# Fitting a minibinder to UPF0102 protein CCAX7_44620

How does a small protein grip a surface where greasy and charged groups lie side by side? This site on CCAX7_44620, a UPF0102 protein from Armatimonadota, mixes leucines, alanines and phenylalanines with arginines and acidic residues. A binder must cover the hydrocarbon without leaving charges stranded away from water. All structures and binding changes here are computed predictions, not observations.

The target sequence: MEINRKAVGDAGEADTIAYLESHGYRMVDANVRPFHDMRRGEIDLIGWHGEYLVFIEVKTRRARSASSSLTPAEAVNAPKRRQLLALAEAYLSLHQLDDIPCRFDVVEVIRRRDGSAQITIIPNAFTGDDA

The starting 86-residue binder: MSREEELIERFKRLMGDDPEVRRAAAEIEEIPDPDVRIAILFVYMELVAEERAADFGPEAEREINETLDELHDLVIRKHFGRRRRR

The binder meets the target mainly through helices 3 and 4 and the loop that follows. Each mutant is made from, and compared with, the best design so far, called the reference. Mutations always refer to the binder.

## E50M

The predicted interaction with the target suffers badly with E50M. E50, in helix 3, has no steady target contact, yet the methionine mutant cannot be placed on the target with confidence. Contacts do not explain this, though exchanging a charge for exposed hydrocarbon may be costly.

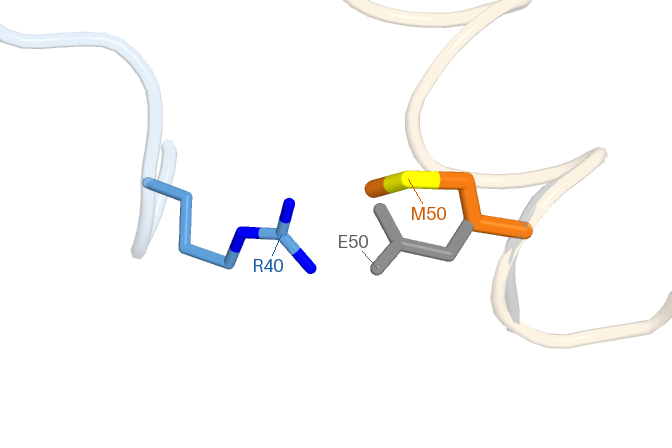
E50M laid onto the earlier design's pose near target R40, with the old side chain gray, the new one orange and target residues blue. Throughout, dashed lines are the polar contacts of just the one model drawn; the text goes by what most predictions agree on, which may be fewer bonds.

## V75M

Relative to the reference, V75M makes the modelled interaction much weaker. V75, in helix 4, rests against target A86 and E89, whereas methionine yields no reliable pose. A longer side chain may not fit so close to the target helix.

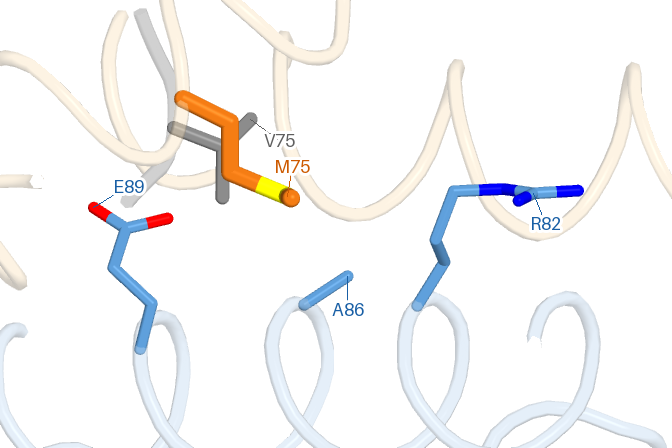
V75M near target R82, A86 and E89.

## L47Y

Following L47Y, the binder is expected to hold the target less tightly. L47, in helix 3, lies against target R40. With tyrosine the binding mode becomes uncertain, perhaps because a rigid ring is awkward here.

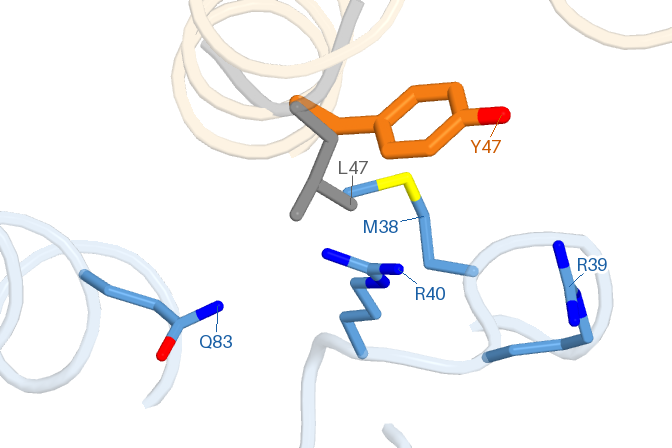
L47Y near target M38, R39, R40 and Q83.

## E46Q

The E46Q mutant is a better predicted binder than the reference. E46, in helix 3, only grazes target P79, R82 and Q83, while glutamine hydrogen-bonds to the backbone of P79. The likely reason is that an amide can donate a hydrogen bond to a backbone carbonyl, which a charged carboxylate cannot. E46Q joins the reference.

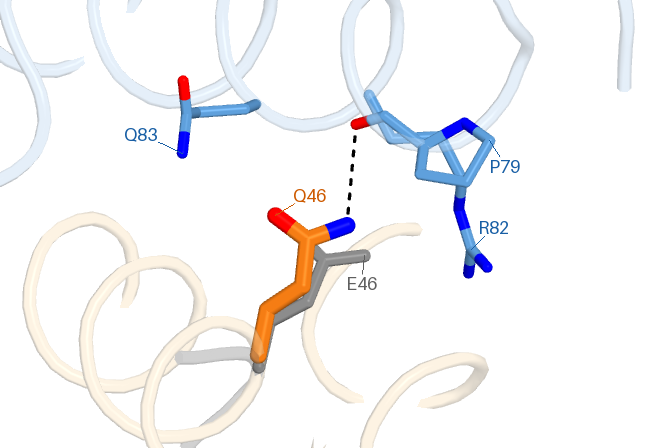
E46Q near target P79, R82 and Q83.

## I76L

The computed interaction suffers with I76L. I76, in helix 4, lightly brushes target L85, E89 and G128, and leucine settles against L85. That firmer contact does not account for the loss, so the isomers' different branching may matter.

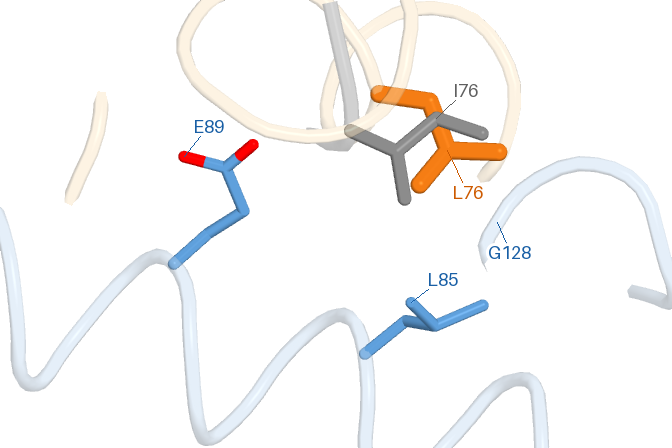
I76L near target L85, E89 and G128.

## I40M

Compared with the reference, I40M greatly weakens the predicted interaction. Both side chains reach from helix 3 to target F35. Elsewhere, binder V43 gains target A86, but binder K78 loses its salt bridge to target D98 and binder F80 leaves target L92. These distant losses suggest that the whole binder sits differently.

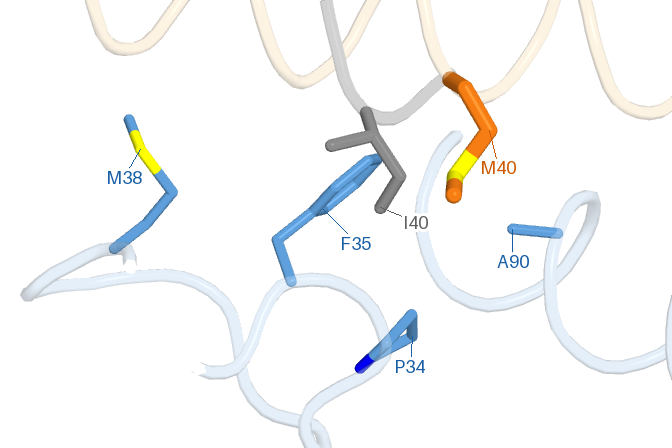
I40M near target P34, F35, M38 and A90.

## I40V and D69E

With I40V and D69E, the binder is expected to bind far less tightly. In the reference, I40 contacts target F35, and D69 of helix 4 forms a salt bridge with target R82. The mutant has no dependable pose. Both mutations look conservative, one removing a carbon and one adding a carbon, and either could be responsible.

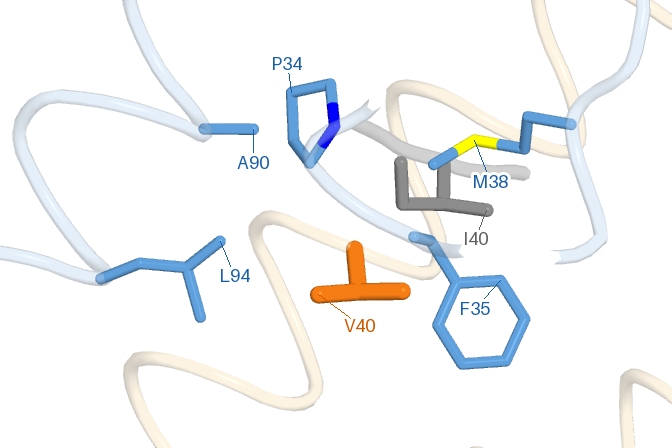
I40V near target P34, F35, M38, A90 and L94.

## R82H

R82H gives a worse modelled binder than the reference. The binder's R82, in the loop after helix 4, forms a salt bridge with target D129. Histidine, shorter and mostly uncharged, hardly reaches that aspartate, which plausibly explains the loss. Binder V36 also slips off target A90.

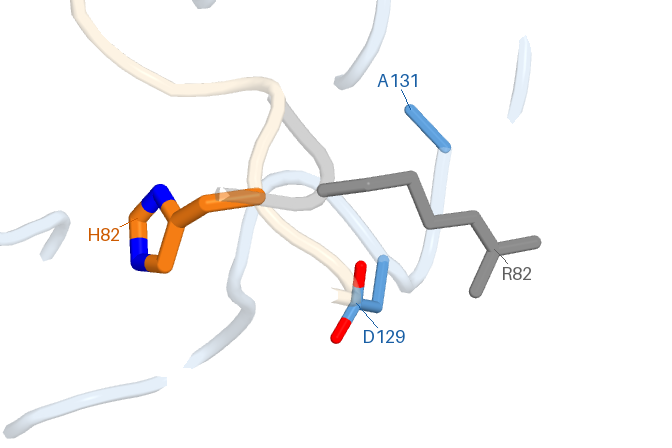
R82H near target D129 and A131.

## A25V

The predicted interaction benefits from A25V. Neither residue at this helix 2 position steadily touches the target. However, binder H72 gains target L85, and a close approach of like charges, binder E27 and target D37, disappears. The effect is presumably indirect, perhaps through a small shift in the binder's helices. A25V is carried forward.

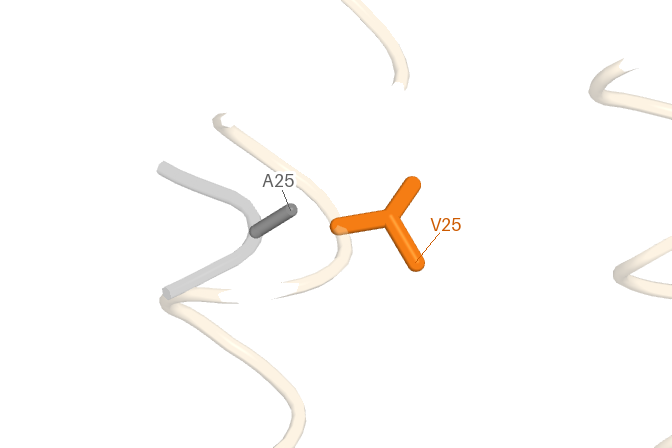
A25V, with no target residue close enough to be drawn.

## F42H

Relative to the reference, F42H makes the computed interaction much weaker. F42, in helix 3, covers target R82 and A86, and histidine leaves no trustworthy pose. Its smaller, more polar ring is probably a poor partner for the alanine methyl and the arginine's hydrocarbon stem.

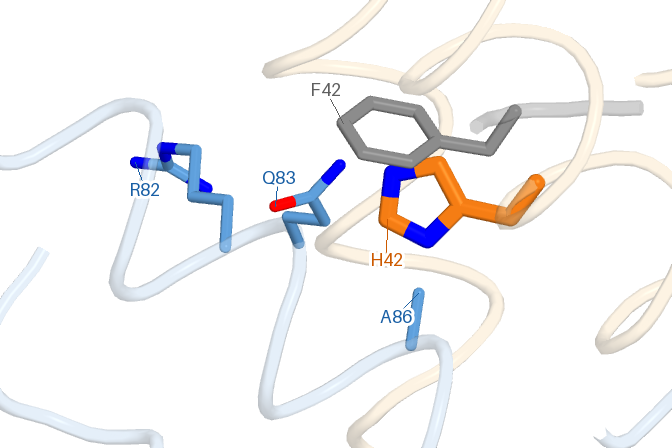
F42H near target R82, Q83 and A86.

## L47Q and H72L

Following L47Q and H72L, the binder is predicted to bind more tightly. Position 47 stays peripheral: leucine skims target R39 and R40, glutamine only R40. In helix 4, H72 contacts target R82 and L85 and hydrogen-bonds to the R82 backbone, while leucine keeps just the nonpolar contact with R82.

Binder D33 gains a hydrogen bond to target S93 and binder Q46 nestles against target P79, although binder F42 loses target A86. A polar edge and a greasier position 72 may suit the site, but their contributions cannot be separated. Both mutations enter the reference.

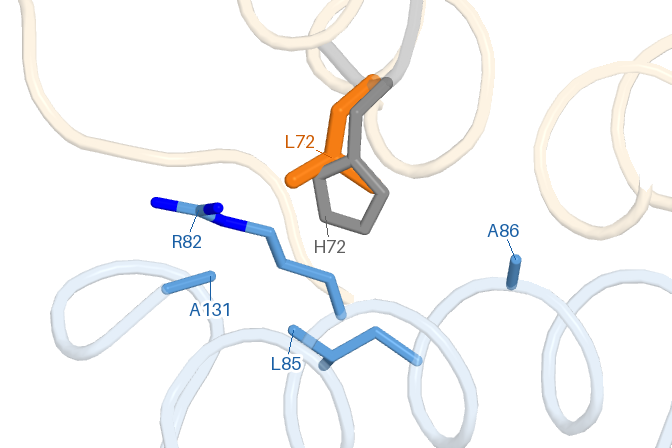
H72L near target R82, L85, A86 and A131.

## A39R

The A39R mutant is a far worse predicted binder than the reference. A39, in helix 3, sits against target A86, whereas arginine stretches to E89 and A90. Binder F42 and F80 gain contacts, but binder D33, V36 and I40 lose target S93, A90 and R40, respectively. The long side chain probably disturbs a close fit between helices.

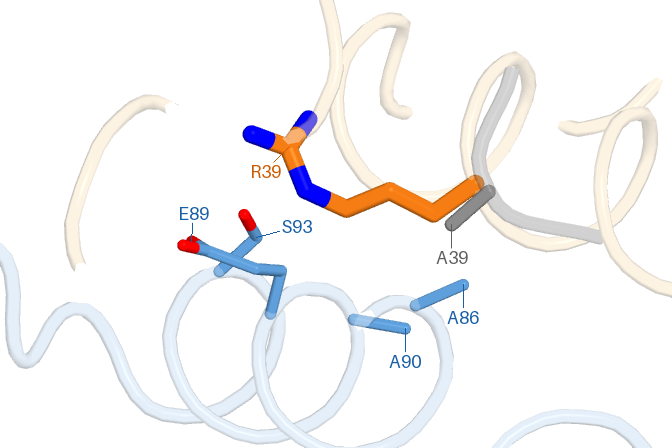
A39R near target A86, E89, A90 and S93.

## V75Y

The modelled interaction suffers with V75Y. Valine touches target A86, but tyrosine finds no steady partner. Binder F42 and I76 take up A86, binder D35 replaces D33 at target S93, and binder I40 loses target F35. As with methionine, the larger residue seems not to fit.

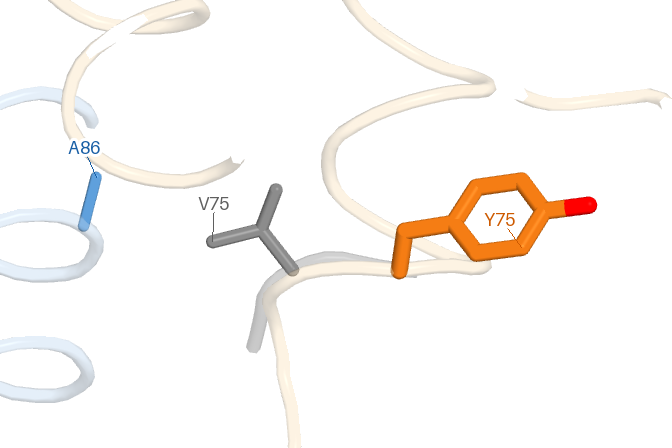
V75Y near target A86.

## R83Q

Against the reference, R83Q leaves the predicted interaction neither clearly stronger nor weaker. Both residues at this binder loop position make a backbone hydrogen bond with target D129, which may be why the charge is dispensable. The reference keeps arginine.

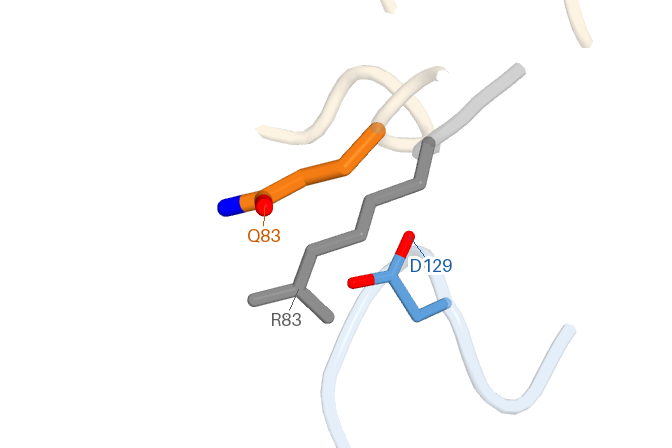
R83Q near target D129.

## Q47E

Following Q47E, the binder is expected to bind about as tightly as the reference. Glutamine grazes target R40, glutamate leans on target R39, and binder E50 gains target P79. No salt bridge appears despite the nearby arginines, which may explain why the charge adds little. Q47 stays.

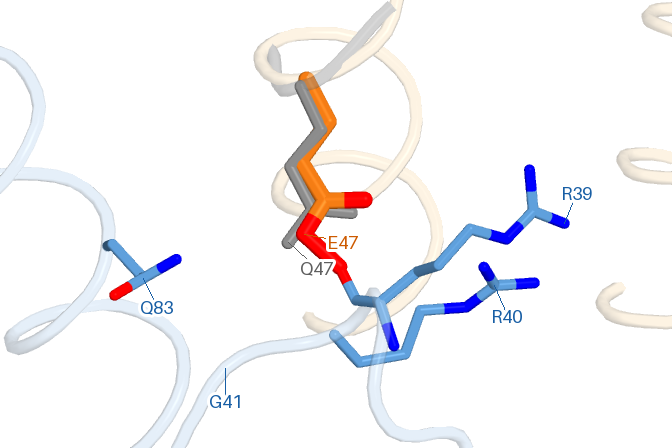
Q47E near target R39, R40, G41 and Q83.

## I40Y and V43S

With I40Y and V43S, the mutant is about as good a computed binder as the reference. Tyrosine keeps isoleucine's contacts with target F35 and R40 and adds a hydrogen bond to target D37. One helical turn along, V43 touches target R40, Q83 and L87, whereas serine meets F35 and hydrogen-bonds to the R40 backbone.

Binder Q47 also gains a hydrogen bond to target R40, and binder A39 replaces I31 against target F35. New polar bonds may offset lost hydrophobic contact, or serine may make room for the ring. Neither mutation is kept.

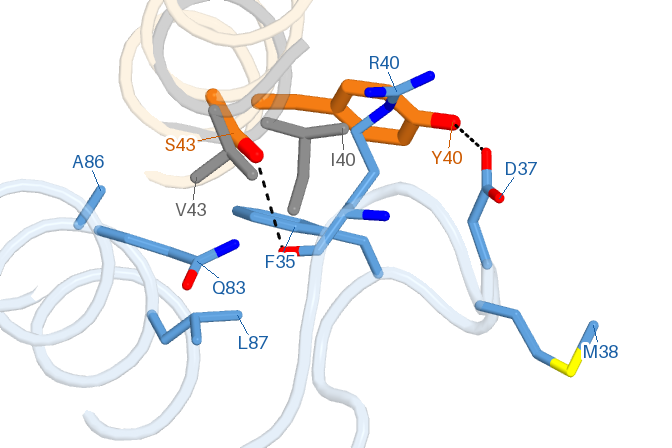
I40Y and V43S near target F35, D37, M38, R40, Q83, A86 and L87.

## V36I and I76Y

The predicted interaction suffers heavily with V36I and I76Y. In helix 3, V36 contacts target F35, A90 and L94, and isoleucine trades A90 for S93. I76 now rests on target L85 and E89, but tyrosine only brushes E89. Binder K78 regains its salt bridge to target D98, while binder D33 and V75 lose target S93 and A86. Extra bulk at either position could be the cause, and neither mutation is retained.

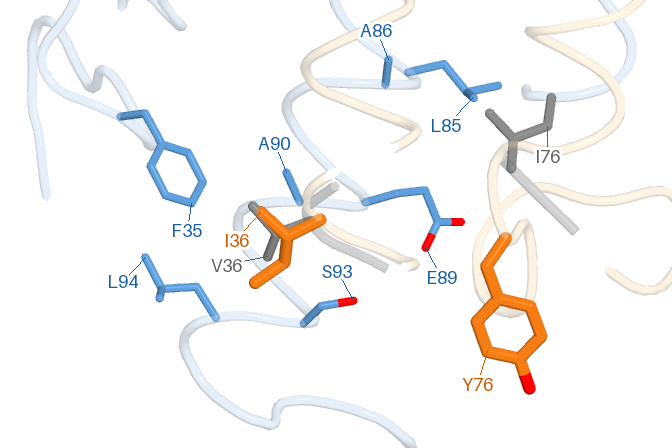
V36I and I76Y near target F35, L85, A86, E89, A90, S93 and L94.

## What this target wants

The best design carries A25V, E46Q, L47Q and H72L. It has a confidently modelled interface and is predicted to bind far better than the start.

Its sequence: MSREEELIERFKRLMGDDPEVRRAVAEIEEIPDPDVRIAILFVYMQQVAEERAADFGPEAEREINETLDELLDLVIRKHFGRRRRR

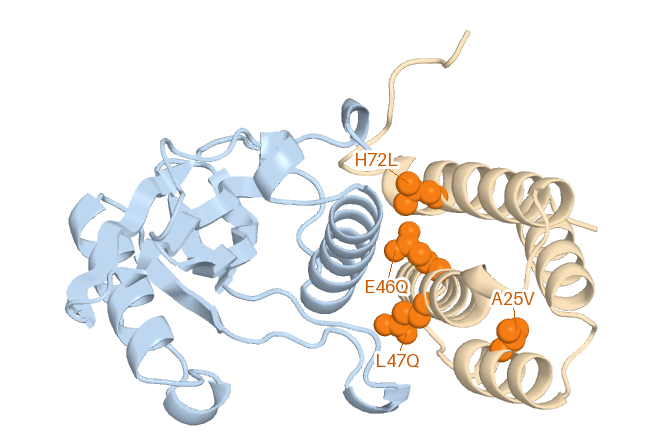
The final complex, with the target pale blue, the binder pale orange and side chains that differ from the start shown as orange spheres.

The predictions favor a close, largely nonpolar fit along the target helix bearing A86. On the binder, that means small A39 and compact V75 against target A86, phenylalanine at 42 against target R82, and isoleucine at 76 beside target L85. Binder V36 and I40 cover target F35, although tyrosine at 40 is tolerated together with serine at 43.

In the binder's loop, H79 hydrogen-bonds to target E89, and F80 lies among target L85, A88, L92, C102 and F104. Neither was mutated, so their importance is inferred from contacts alone. Arginine is preferred to histidine at binder position 82, while 83 also accepts glutamine.

Elsewhere on the binder, the predictions favor an amide at 46 for the target P79 backbone, valine at 25 away from the interface, and glutamine or glutamate at 47 alongside leucine at 72. They disfavor added bulk at 39 and 75, histidine at 42, leucine at 76, tyrosine at 47, and methionine at 40 or 50.